User: The target is the archaeal prefoldin subunit beta.

Target sequence: MATMDKRQQFSGMVQEHQAITQQIAALQGQLSELEATVDYVKSQPEDRAIYRNAGAVLVEVDDRASLQNDLKSTIERVSLALERYVTRENEIKSAYETLAKELEGSK

Starting antibody Fv: VH: QVQLQQSGAELVKPGASVKLSCKASGYFFTEYYMHWVKQRPGQGLEWIGEIYAGDGDTNYNQIFEGKATLTVDKSSTTAYLQLSSLTSEDSAVYYCARQDPHTNAMDYWGQGTSVTVSS VL: DIVMTQSPSSLTVTAGEKVTMTCKSSQSLEGEWRRRRKRTWYQQIPGQPPKLLIYWAKLRQSGVPDRFTGSGSGTDFTLTISSVQAEDLAVYYCQNSSRGGYTFGVGTKLELK

Computed backbone of the complex, before any changes:
Amino acid sequence: MATMDKRQQFSGMVQEHQAITQQIAALQGQLSELEATVDYVKSQPEDRAIYRNAGAVLVEVDDRASLQNDLKSTIERVSLALERYVTRENEIKSAYETLAKELEGSK
Amino acid sequence: QVQLQQSGAELVKPGASVKLSCKASGYFFTEYYMHWVKQRPGQGLEWIGEIYAGDGDTNYNQIFEGKATLTVDKSSTTAYLQLSSLTSEDSAVYYCARQDPHTNAMDYWGQGTSVTVSS
Amino acid sequence: DIVMTQSPSSLTVTAGEKVTMTCKSSQSLEGEWRRRRKRTWYQQIPGQPPKLLIYWAKLRQSGVPDRFTGSGSGTDFTLTISSVQAEDLAVYYCQNSSRGGYTFGVGTKLELK
């Protein structure tokens, strides 16, 4: 009885952990791309035209400082989301490791 | 609850080898890296290397290449550090530490194993 | 190739005081968010193994009191204890990670008067 209830809890925790882990990977990938974009823009000569996507067209960036500020703002927003997911992952991980130990001990 | 139980103190002669163990319990051993860290008496922490318990892949501090060998045994959930050609410079406490690959941090540590190389 | 400088090497304070210790890395072209994810603080109470305090520069590990605060700017990252308690007597180590491995600072020893 108690072992069956804990197995149901454990299965739900594993599913949530997998979902959180997938979100972490997605946000990390997004940050990596944004980080690379910031570095790439910084490395361009001052007189080099830089373009951004605007739907179906490319639009020349008139103000690199404004672009860099927009990128940094997006990085901060994504970083805060990533921090929340990593914190939640640590919470779930601790709980399901505890429950897994209890299930092993109850053999 | 995560536990890392390390093997007991070693008193060894110069030139010998020693193999230290770190028995892990309370978590899914194959999902984590295991690190080894050296601390000489009265000194700070020095990273030796890491091993992924899932596939045995290793990464070593350059200073310890040729000195240290990391292995794991999945069936016993045990990590090993072998130190070769011991000298007095190898006298230290050796820690194992688990790392979650998502946080890049060593969140649980063993109690340490003292190795004394006597001449 | 990354040089880590941890300061001060020791602090002697009265219980209740605020303390700050700092780690500096060599100058890096990495962005602040990349450096933040590589920065960790550990506490080692005498006779005990190290214990994780702060990861990703500012996130407290579960069970760490909120008097411990991590922050970072540029090549510097800091650990602050807002009101030192008797149980905080320890050596504190910063850590930076890189592609080639892990580097610990030399430690800051915290003592109480």

Model: The structures and binding effects discussed here are inferred by computation, not observed.

User: The first step is H:p.His102Phe/H:p.Thr103Asp, with heavy (H:) and light (L:) chains numbered sequentially and target residues unprefixed. In CDR-H3, H:His102 packs against Glu89, while H:Thr103 grazes Val86 and Asn90. What's the predicted binding outcome?

Model: A large reduction, with no reliable pose. Another carboxylate near Glu89 may be repelled, or phenylalanine may fit poorly. The starting design remains the reference, the best so far.

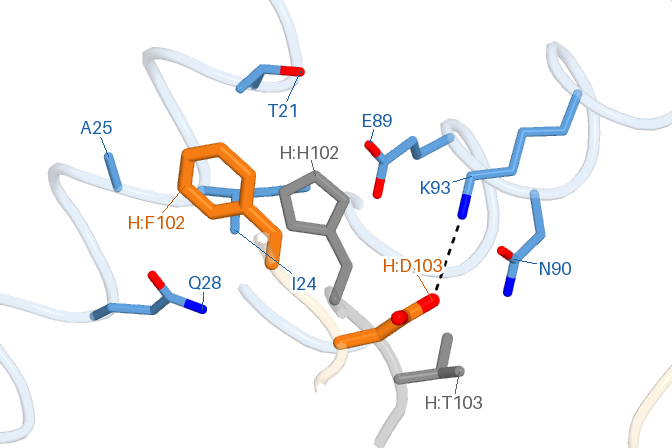
H:p.His102Phe/H:p.Thr103Asp near Glu89 and Asn90, with old side chains gray, new ones orange and target residues blue. Dashes in these pictures mark polar contacts in a single prediction; the text follows the consensus of the predictions, so the two can differ.

User: H:Tyr27 rests against Glu97, and L:Arg34 packs on Glu35 and salt-bridges Asp39. Is H:p.Tyr27Trp/L:p.Arg34Ala likely to strengthen binding?

Model: No, it probably weakens it greatly, and no dependable pose emerges. Alanine cannot pair with that acidic patch, though the bulkier tryptophan may share the blame.

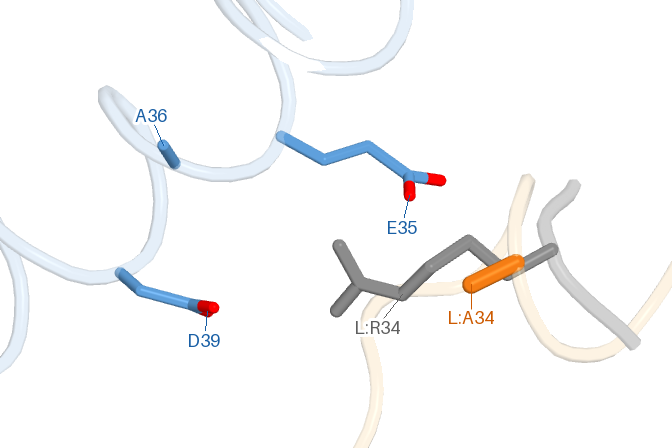
L:p.Arg34Ala beside Glu35 and Asp39.

User: H:Arg98 salt-bridges Glu97 but sits near the like-charged Lys93, and L:Gln61 brushes Asn90. Should H:p.Arg98Ala/L:p.Gln61Phe go into the affinity-maturation round?

Model: No; it is predicted to undermine binding. H:Ala98 has no lasting contact, and L:Phe61 still only brushes Asn90. Losing the salt bridge may cost more than relieving the repulsion gains.

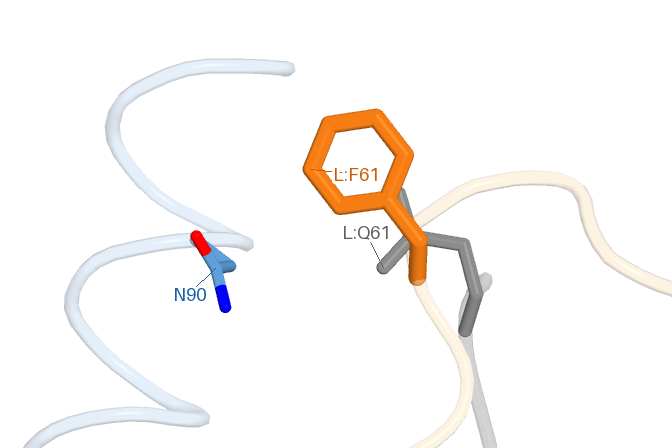
L:p.Gln61Phe beside Asn90.

User: H:Thr103 skims Val86 and Asn90, and L:Arg37 in CDR-L1 just reaches Leu82. Is binding diminished in the H:p.Thr103Gln/L:p.Arg37Tyr variant?

Model: No, predicted binding is about the same, so the reference stays. H:Gln103 packs against Asn90 and L:Tyr37 grazes Gln28, while L:Trp33 loses Ile75. These small changes may cancel out.

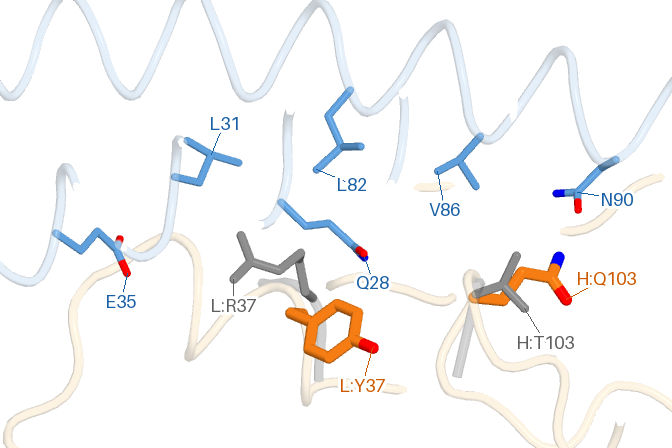
H:p.Thr103Gln/L:p.Arg37Tyr with Gln28, Leu82, Val86 and Asn90.

User: H:Ala53 in CDR-H2 has no regular contact, and H:His102 lies against Glu89. In which direction does H:p.Ala53Ser/H:p.His102Lys push binding?

Model: Upward, in the prediction, and this becomes the reference. H:Lys102 salt-bridges Glu89 and packs against it and Ile24, while L:Trp33 trades Glu35 for Glu76 and Ser79. Lysine's positive tip and long aliphatic stem plausibly suit this acidic and hydrophobic spot. H:Ser53 makes no contact, but its share is not isolated.

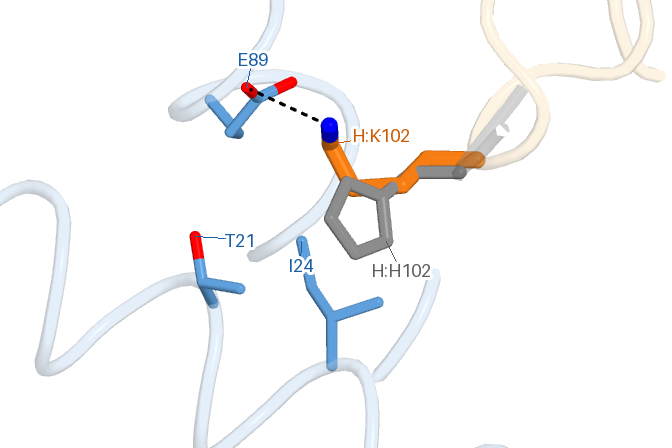
H:p.His102Lys among Thr21, Ile24 and Glu89.

User: H:Tyr32 hydrogen-bonds to and packs against Glu97. H:Asp100 salt-bridges Lys93, close to the like-charged Glu89. What happens to affinity with H:p.Tyr32Trp/H:p.Asp100Gly?

Model: Predicted affinity falls steeply, with no trustworthy pose. The hydroxyl and carboxylate serving two neighbouring target charges are both gone, and glycine may also loosen CDR-H3.

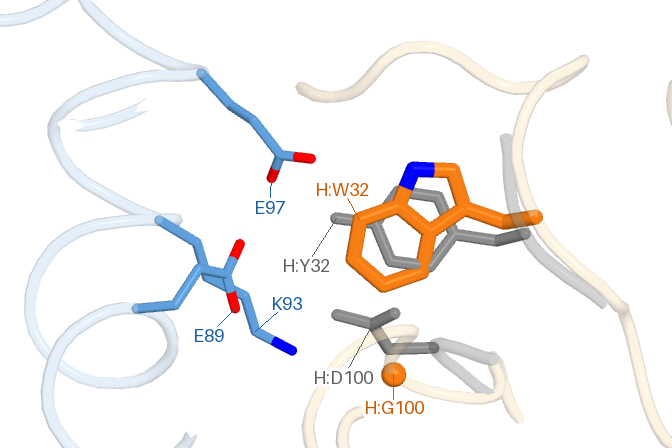
H:p.Tyr32Trp/H:p.Asp100Gly overlaid on the earlier pose, with Glu89, Lys93 and Glu97.

User: H:Tyr27 packs against Glu97, and H:Tyr108 grazes Ser94. What's the binding outcome of H:p.Tyr27Phe/H:p.Tyr108Phe?

Model: No meaningful shift is predicted, and neither edit is kept. H:Phe27 lightly touches Glu97 and Lys101, while H:Phe108 has no stable contact. Neither hydroxyl seems essential.

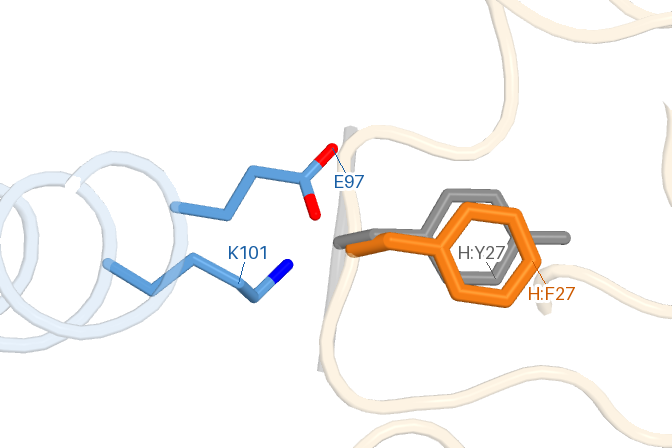
H:p.Tyr27Phe beside Glu97 and Lys101.

User: H:Tyr52 has no regular contact, and L:Ser62 in CDR-L2 brushes Asn90. Is H:p.Tyr52Asp/L:p.Ser62Ala likely to strengthen binding?

Model: Yes, likely, and this is the new reference. L:Ala62 packs against Asn90 and forms a backbone hydrogen bond with it, so a small methyl group may let the loop settle closer. H:Asp52 makes no contact, though it could contribute indirectly.

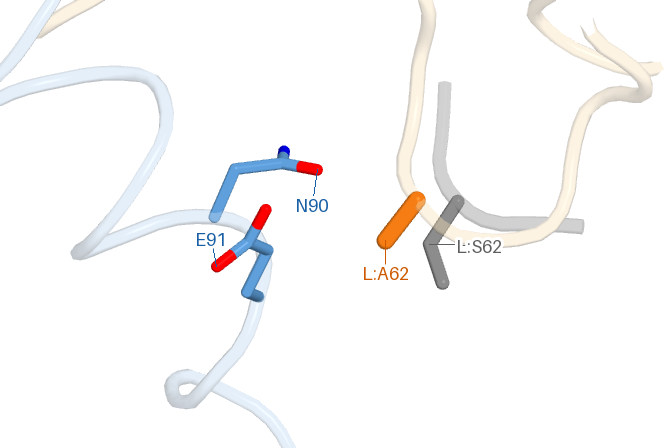
L:p.Ser62Ala beside Asn90 and Glu91.

User: L:Arg37 now salt-bridges Glu35, and L:Trp56 covers Leu82, Glu83 and Val86. Should L:p.Arg37His/L:p.Trp56Leu go into the maturation round?

Model: No; it is predicted to undermine binding severely, leaving no reliable pose. Leucine probably cannot cover the helix as the broad indole does, and the shorter, mostly neutral histidine is a poor partner for Glu35.

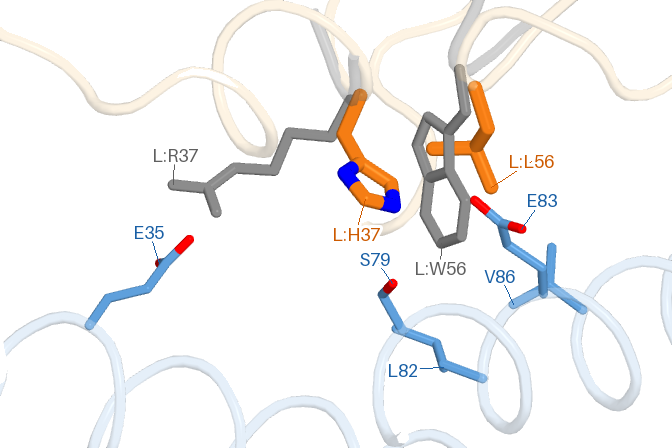
L:p.Arg37His/L:p.Trp56Leu overlaid on the earlier pose, with Glu35, Leu82, Glu83 and Val86.

User: H:Tyr32 hydrogen-bonds to Glu97, and L:Arg37 pairs with Glu35. Is binding diminished in the H:p.Tyr32Gln/L:p.Arg37Asn variant?

Model: Yes, greatly, according to the prediction. Neither new residue holds a contact, perhaps because both amides are too short. The earlier tolerance of L:Tyr37 comes from a reference lacking this salt bridge.

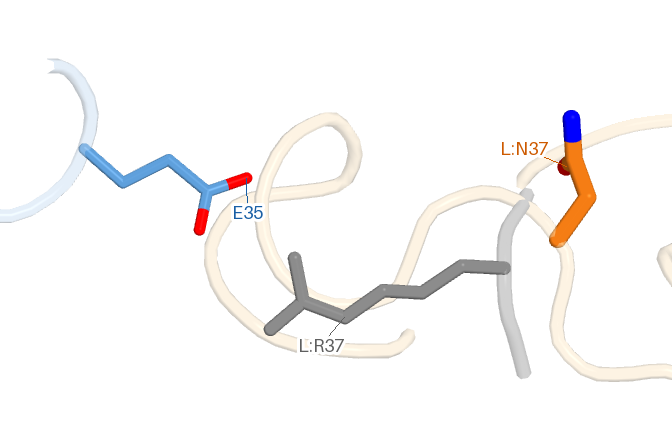
L:p.Arg37Asn near Glu35.

User: In CDR-H1, H:Gly26 skims Glu97 and Lys101, and H:Tyr32 hydrogen-bonds to Glu97. In which direction does H:p.Gly26Asn/H:p.Tyr32Phe push binding?

Model: Downward, as modelled. The pose shifts and neither new residue keeps a contact. L:Tyr55 gains a hydrogen bond to Asn90, but H:Arg98 loses its salt bridge to Glu97. The tyrosine hydroxyl may anchor this region, although replacing glycine could also distort the loop.

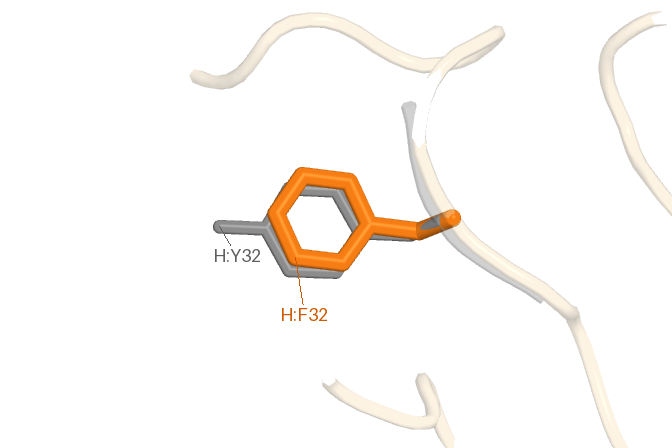
H:p.Tyr32Phe with the old binder overlaid on the new pose and no target residue close enough to draw.

User: H:Phe28 packs against Ala100 and Lys101, and L:Leu59 against Glu83. What happens to affinity with H:p.Phe28Tyr/L:p.Leu59Phe?

Model: Computed affinity falls sharply, and no dependable pose is found. Both edits enlarge a packing residue, so crowding at either site is a possible cause.

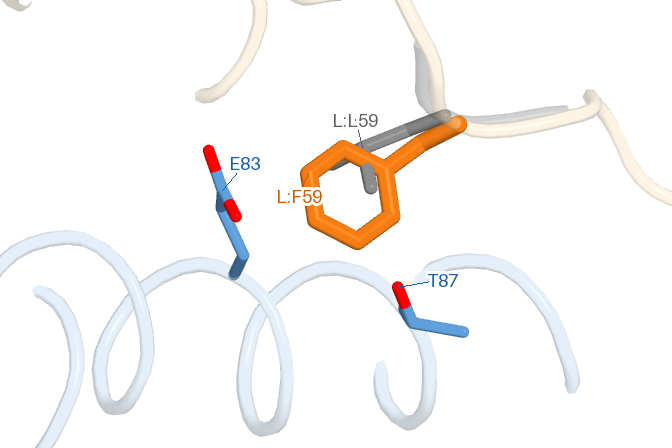
L:p.Leu59Phe overlaid on the earlier pose, with Glu83 and Thr87.

User: H:Tyr108 grazes Ser94, and L:Lys58 salt-bridges Glu83. What's the binding outcome of H:p.Tyr108Glu/L:p.Lys58Ser?

Model: A predicted improvement, so this becomes the reference. Neither new residue has a lasting contact and a salt bridge is lost, so the contacts don't explain the gain.

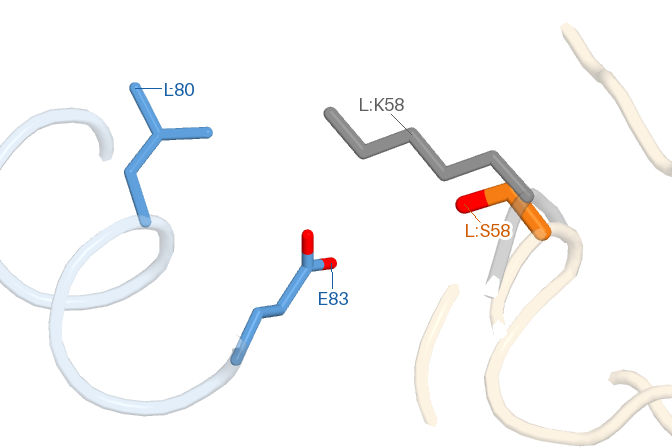
L:p.Lys58Ser near Leu80 and Glu83.

User: H:Gly26 brushes Glu97 and Lys101, while H:Asp100 pairs with Lys93 near Glu89. Is H:p.Gly26Gln/H:p.Asp100Ser likely to strengthen binding?

Model: No, it probably weakens it greatly, with no trustworthy pose. As with glycine at H:100, the charge that pairs with Lys93 is lost. However, both replacements of H:Gly26 also accompany losses, so either edit could be responsible.

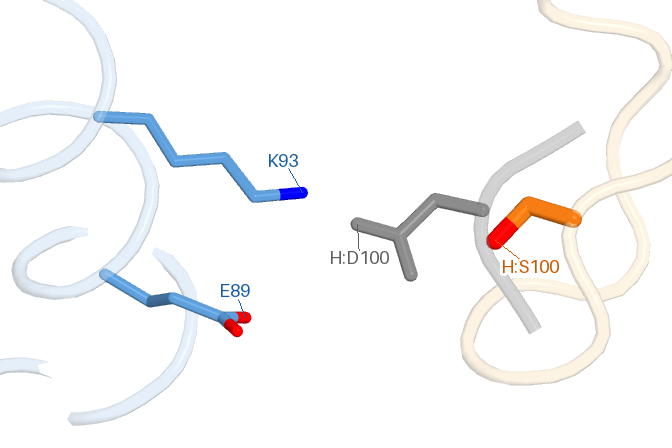
H:p.Asp100Ser near Glu89 and Lys93.

User: H:Thr30 and H:Glu31 in CDR-H1 have no regular target contact. Should H:p.Thr30Ile/H:p.Glu31Asp go into the maturation round?

Model: Optional; predicted binding is essentially unaffected, and the reference stands. The new residues also stay clear of the target, which probably explains the tolerance.

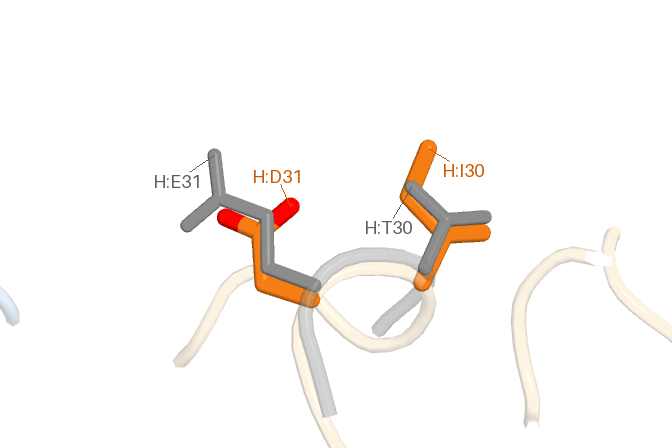
H:p.Thr30Ile/H:p.Glu31Asp, with no target residue close enough to draw.

User: Which design is best overall?

Model: The one carrying H:p.Tyr52Asp/H:p.Ala53Ser/H:p.His102Lys/H:p.Tyr108Glu/L:p.Lys58Ser/L:p.Ser62Ala. It is predicted to bind far better than the start, and its modelled interface is reliable.

Final sequence: VH: QVQLQQSGAELVKPGASVKLSCKASGYFFTEYYMHWVKQRPGQGLEWIGEIDSGDGDTNYNQIFEGKATLTVDKSSTTAYLQLSSLTSEDSAVYYCARQDPKTNAMDEWGQGTSVTVSS VL: DIVMTQSPSSLTVTAGEKVTMTCKSSQSLEGEWRRRRKRTWYQQIPGQPPKLLIYWASLRQAGVPDRFTGSGSGTDFTLTISSVQAEDLAVYYCQNSSRGGYTFGVGTKLELK

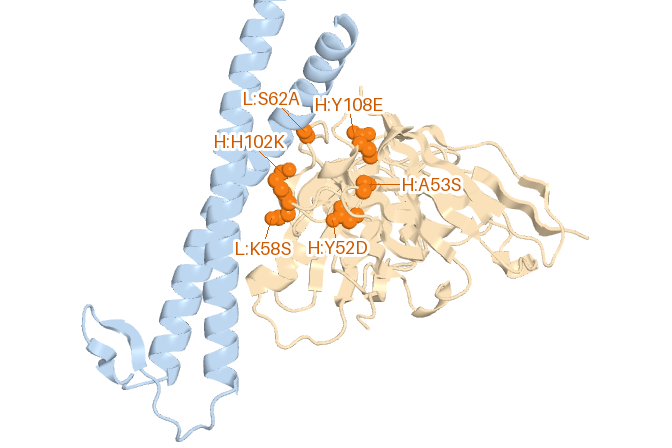
The final complex, with the target pale blue, the binder pale orange and side chains that differ from the start as orange spheres.

User: What does this target want from a binder?

Model: The predictions favor matching the charges along its helices, though edits come in pairs and each position's role is inferred. Acidic residues are met by long, positive side chains: H:Lys102 at Glu89, H:Arg98 at Glu97, L:Arg34 at Asp39 and L:Arg37 at Glu35. Glu97 also takes a hydrogen bond from H:Tyr32, while Lys93 pairs with the carboxylates of H:Asp100 and H:Asp107.

For packing, the predictions favor a broad aromatic, L:Trp56, over Leu82, Glu83 and Val86, with the smaller L:Leu59 beside it and a compact L:Ala62 at Asn90. L:Trp33 covers Ile75, Glu76, Ser79 and Leu80, though no step tests it.

They disfavor removing the tyrosine hydroxyl or those salt bridges that the steps probe at H:98, H:100, L:34 and L:37. Shrinking L:Trp56, enlarging H:Phe28 or L:Leu59, replacing H:Gly26 and placing an acid at H:103 also look risky. The L:Lys58 salt bridge appears dispensable, and H:30, H:31 and H:108 seem to leave room for change.